This site asks a binder to cover small, nonpolar side chains and exposed backbone while also accommodating nearby aspartates, whose charges are costly to bury without a partner. It lies on the helices and loops of an ANTAR domain-containing protein from Actinomycetota, and the binder is a nanobody. All structures and outcomes here are computed predictions, untested by experiment.

Target sequence: MANPGRLQRQALTAVERSIEALGRGDPVSARMAIATALDRDQTGIYVGMADAVDLAAGMLEREEPVSDEAWSHLADAVGPGPLQALVEAVRH

Starting nanobody: QVQLVESGGGLVQPGGRLRLSCAASGFTSTPLNYQWYRQSPGTERELVAAISGYRDRTDYGDSVKGRFTISRDNAKTTVYLEMNSLKPEDTATYYCSAYQGGETYWGRGTQVTVSS

Numbering runs sequentially along each chain, without an antibody scheme. Mutations are always in the binder, and each round is compared with the working design, the best so far.

## Round 1

CDR2 changes I to D at position 51 and S to L at position 52. I51 grazes target V47, and S52 hydrogen-bonds to target D51. With these mutations, we see much looser predicted binding. The model cannot place the variant reliably. Added negative charge near an acidic patch, or the lost hydroxyl, could be responsible.

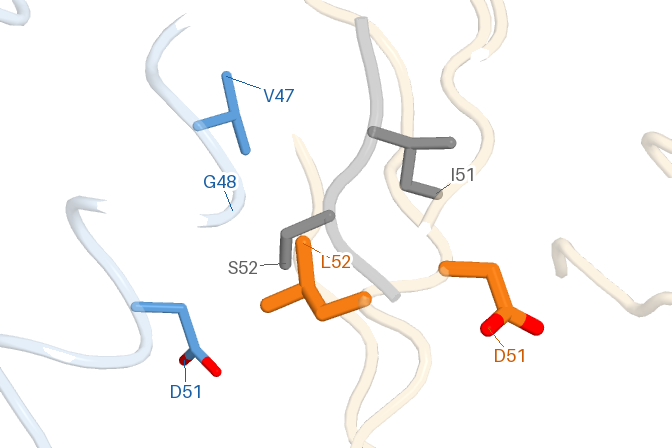
I to D at 51 and S to L at 52 near target V47, G48 and D51, with old side chains gray, new ones orange and target residues blue. The close-ups each come from a single predicted structure, whose polar contacts are dashed; the description keeps to bonds found in a majority of the models.

## Round 2

The mutations are Q to N at position 35, which rests against target G44, and G to F at position 101, which skims target D76, G79 and P80. Following these, the binder is predicted to bind more weakly. Its pose is uncertain, though a shorter amide may fall short of the loop, or the ring may crowd the interface.

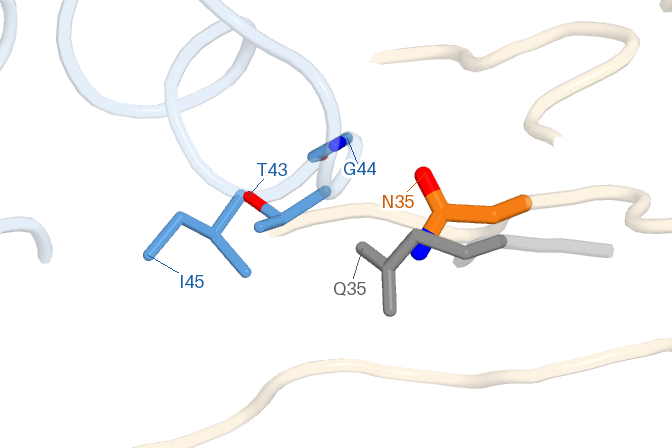
Q to N at 35, with target T43, G44 and I45.

## Round 3

This round pairs I to A at position 51, lightly touching target V47, with Y to S at position 99, lying against target I45. Upon these mutations, the modelled complex forms far less readily. No dependable pose emerges. Both side chains shrink, possibly removing support within the binder or cover for target I45.

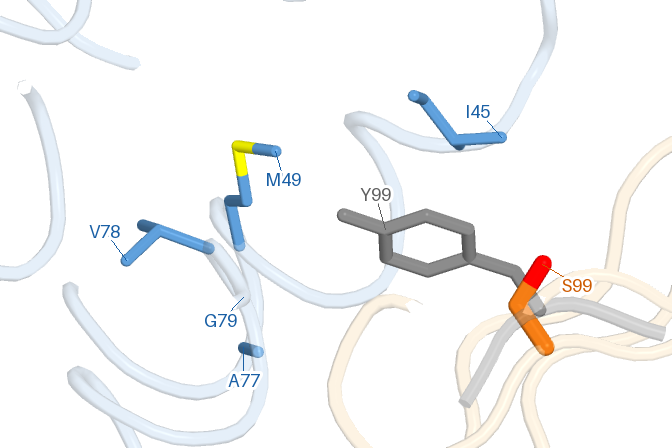
Y to S at 99, overlaid on the earlier pose near target I45, V78 and G79.

## Round 4

The mutations are R to L at position 55 and G to Q at position 101. R55 salt-bridges target D51 and D54, while G101 skims target D76, G79 and P80. If we introduce both, we see tighter predicted binding, and they enter the working design.

Binder L55 keeps the backbone hydrogen bond and packing with target D51, and Q101 has no lasting contact. Binder S52 loses its packing against target D51, but R57 gains a salt bridge to target D54, which may compensate for the removed arginine. Neither mutation can be credited alone.

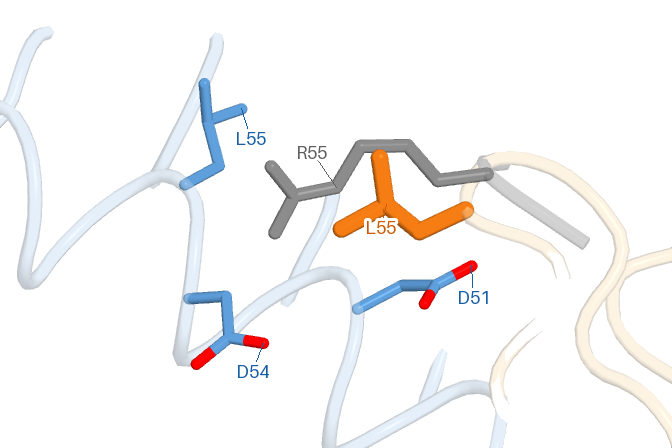
R to L at binder position 55, with target D51, D54 and L55.

## Round 5

CDR1 changes L to Y at position 32, where leucine contacts target A77. Following this, the binder is predicted to bind about as strongly as before. The ring also reaches target H73 and D76, but the wider contact brings no clear gain, and L32 stays.

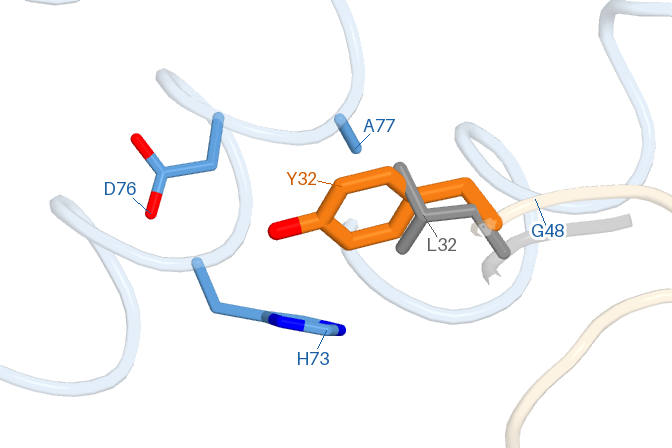
L to Y at 32, with target H73, D76 and A77.

## Round 6

The mutations are D to G at position 56 and Q to S at position 100, neither in lasting contact with the target. Upon these changes, the modelled complex forms less readily. G56 brushes target D51, S100 stays clear, and binder L32 gains contact with target G48. Binder Y54 loses its backbone hydrogen bond to target D51, perhaps reflecting a shifted loop.

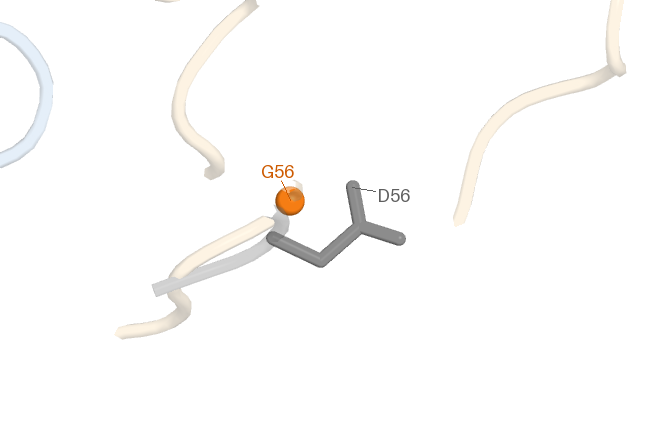
D to G at 56, with no target residue near enough to draw.

## Round 7

This round combines Y to F at position 54 with Y to E at position 99. Y54 meets target H73 and bonds through its backbone to target D51, while Y99 covers target I45. If we introduce both, we see much looser predicted binding. The placement is unreliable. Phenylalanine retains the ring and backbone, so a charge beside nonpolar I45 is the likelier cause, though this is not isolated.

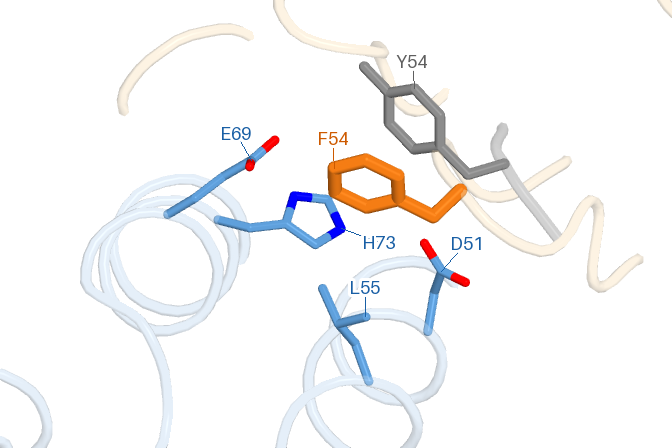
Y to F at 54, with target D51, E69 and H73.

## Round 8

The mutations are Q to T at position 35, which hydrogen-bonds to the backbone of target G44, and L to K at position 55, which engages target D51. Following these, the binder is predicted to bind far more weakly.

T35 only grazes target T43 and G44, while K55 keeps leucine's contacts without forming a salt bridge. Binder L32 gains target G48, but S52 loses target V47 and Y54 loses its bond to target D51. Threonine may be too short to anchor the loop.

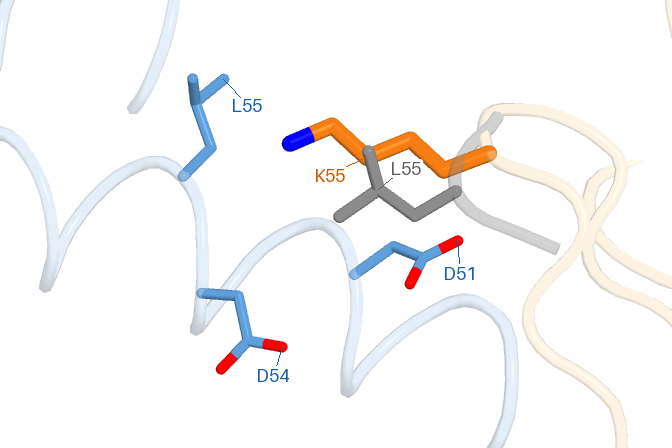
L to K at binder position 55, with target D51, D54 and L55.

## Round 9

CDR2 changes T to Y at position 58, which has no stable target contact. Upon this mutation, the modelled complex forms far less readily. The pose becomes uncertain, and the contacts offer no explanation.

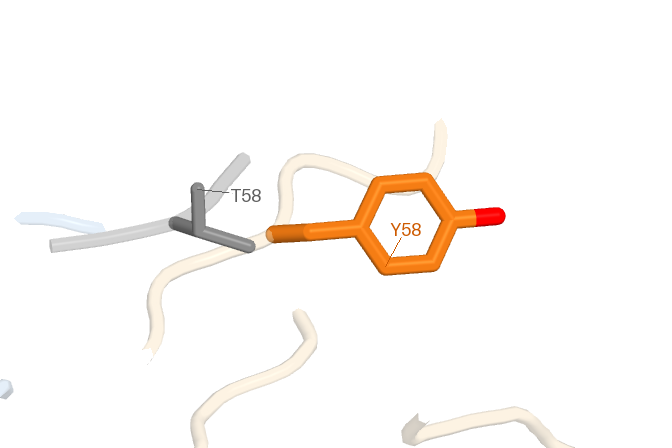
T to Y at 58, with no target residue within drawing range.

## Round 10

The mutations are S to I at position 52 and R to L at position 57. S52 touches target V47 and hydrogen-bonds to target D51; R57 lies across target V47 and A50 and salt-bridges target D54. If we introduce both, we see much looser predicted binding. No trustworthy pose results, plausibly because neither replacement can partner an aspartate.

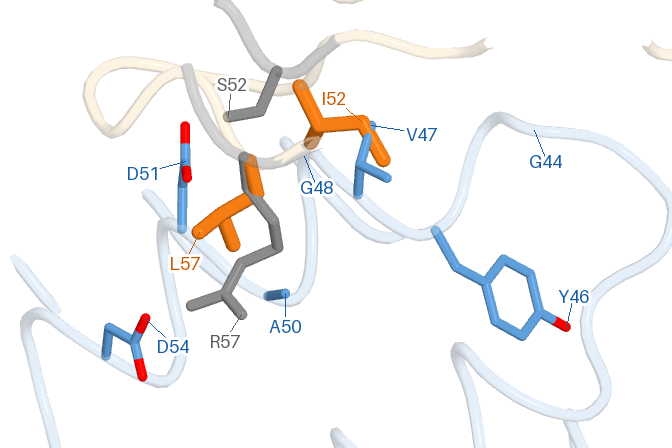
S to I at 52 and R to L at 57, overlaid on the earlier pose near target V47, D51 and D54.

## Round 11

This round pairs N to S at position 33 with D to G at position 56. N33 contacts target I45 and V47 and hydrogen-bonds to the backbone of target I45 and G48, while D56 has no regular partner. Following these, the binder is predicted to bind more strongly, and both join the working design.

S33 lightly touches target G44, I45, V47 and G48, and G56 brushes target D51. These sparser contacts do not explain the gain. G56 also appears in the setback of round 6, so its companion mutation seems to matter.

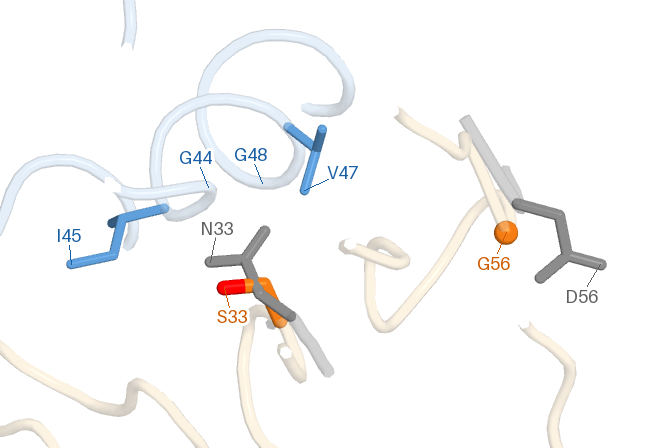
N to S at 33 and D to G at 56, with target G44, I45, V47 and G48.

## Round 12

The mutations are S to Y at position 52, which meets target V47 and D51, and D to S at position 59, which skims target L38 and V47. Upon these changes, the modelled complex forms far less readily. The model finds no convincing placement. As in rounds 1 and 10, position 52 may lack room for a larger side chain.

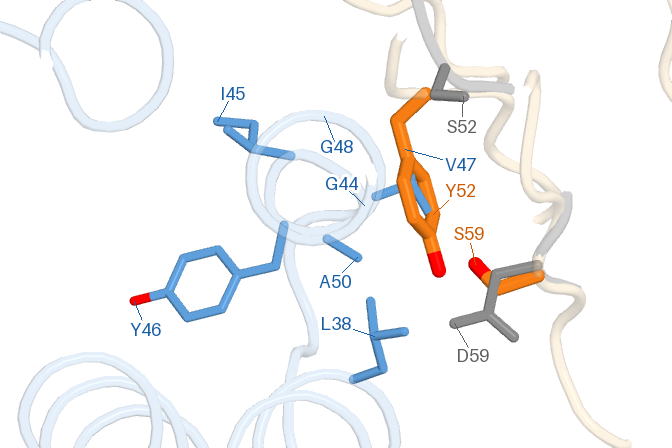
S to Y at 52 and D to S at 59, overlaid on the earlier pose near target L38, V47 and G48.

## Round 13

CDR2 changes L to I at position 55, which packs against target D51 and bonds to it through the backbone. If we introduce this, we see steady predicted binding. Isoleucine keeps both interactions and adds contact with target D54. The backbone bond probably matters more than side-chain branching, and leucine stays.

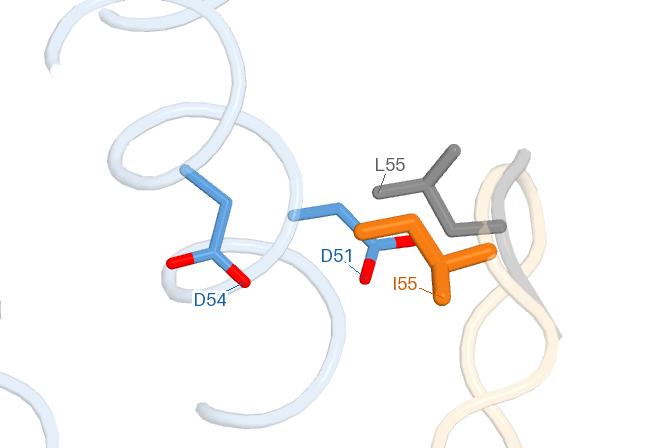
L to I at 55, with target D51 and D54.

## Round 14

The mutation is R to V at position 57. The arginine now spans target L38, V47 and A50 and salt-bridges target D51 and D54. Following this, the binder is predicted to bind far more weakly. No reliable pose remains. This single change isolates R57, whose reach and charge valine presumably cannot replace.

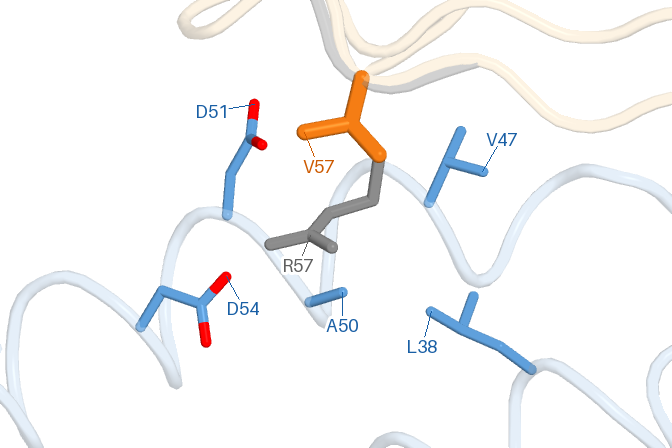
R to V at 57, overlaid on the earlier pose near target V47, A50, D51 and D54.

## Round 15

CDR1 changes L to F at position 32, which now contacts target D76 and A77. Upon this mutation, the modelled complex forms more readily, and F32 enters the working design.

The ring adds target H73, as tyrosine does in round 5. Phenylalanine may fare better because it has no hydroxyl to bury, although the two are tested in different backgrounds.

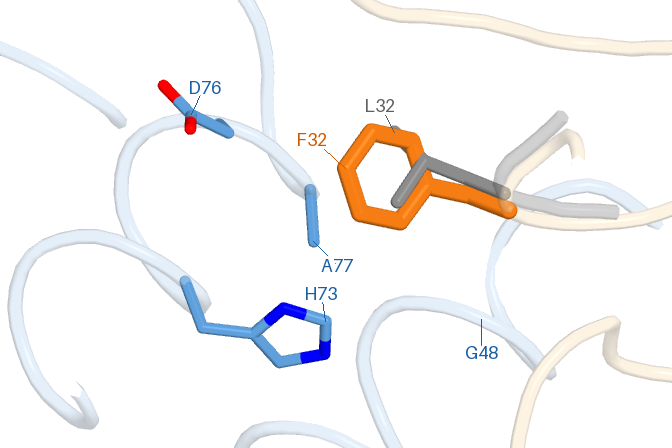
L to F at 32, with target H73, D76 and A77.

## Round 16

The mutations are R to P at position 57 and D to F at position 59. R57 covers target V47 and A50 and pairs with target D51 and D54, while D59 grazes target L38 and V47. If we introduce both, we see much looser predicted binding. The pose is unresolved. Losing arginine could suffice, and proline may also distort the backbone.

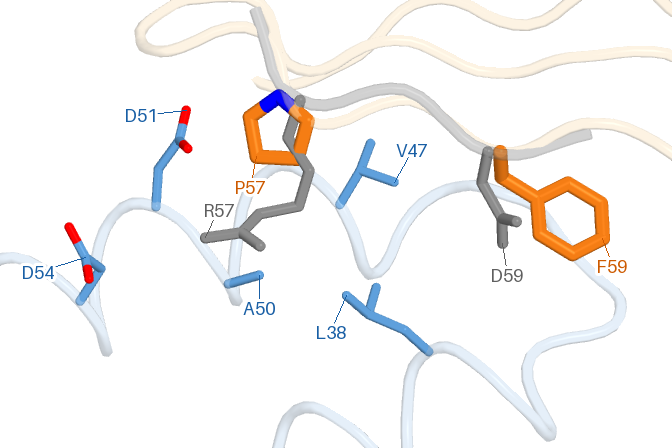
R to P at 57 and D to F at 59, with target L38, V47, D51 and D54.

## What the target wants

The best design comes from round 15 and carries F32, S33, L55, G56 and Q101. Its predicted binding is far better than the starting nanobody's, and its interface is modelled with confidence.

Final nanobody: QVQLVESGGGLVQPGGRLRLSCAASGFTSTPFSYQWYRQSPGTERELVAAISGYLGRTDYGDSVKGRFTISRDNAKTTVYLEMNSLKPEDTATYYCSAYQQGETYWGRGTQVTVSS

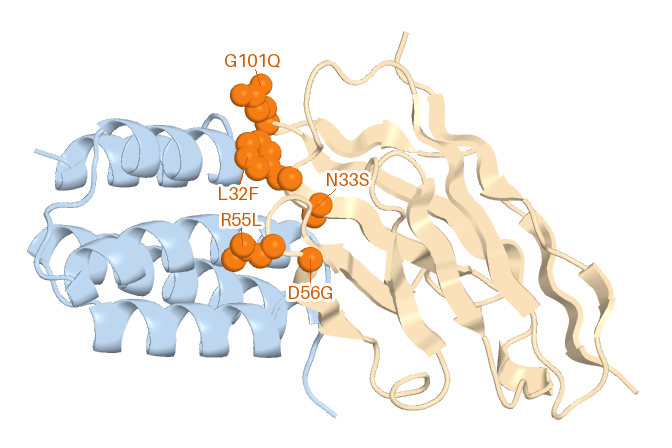
The final complex, with the target pale blue, the binder pale orange and the changed side chains as orange spheres.

At target D51 and D54, the predictions favor arginine at binder position 57, offering both charge and a long stem across target V47 and A50. Small, polar S52 and the backbone of binder positions 54 and 55 supply hydrogen bonds to target D51, and position 55 accepts leucine or isoleucine.

Binder Q35 and Y37 hydrogen-bond to the backbone of the target's T43–G44 loop, with binder L47 and A50 packed alongside. Aromatic rings suit the neighboring surface: binder Y99 covers target I45 and bonds to the backbone of target V78, while binder F32 meets target H73, D76 and A77.

The predictions argue most directly against replacing binder R57 or putting tyrosine at 58. Paired mutations also caution against enlarging S52, shortening Q35, or replacing I51 or Y99 with small or acidic residues.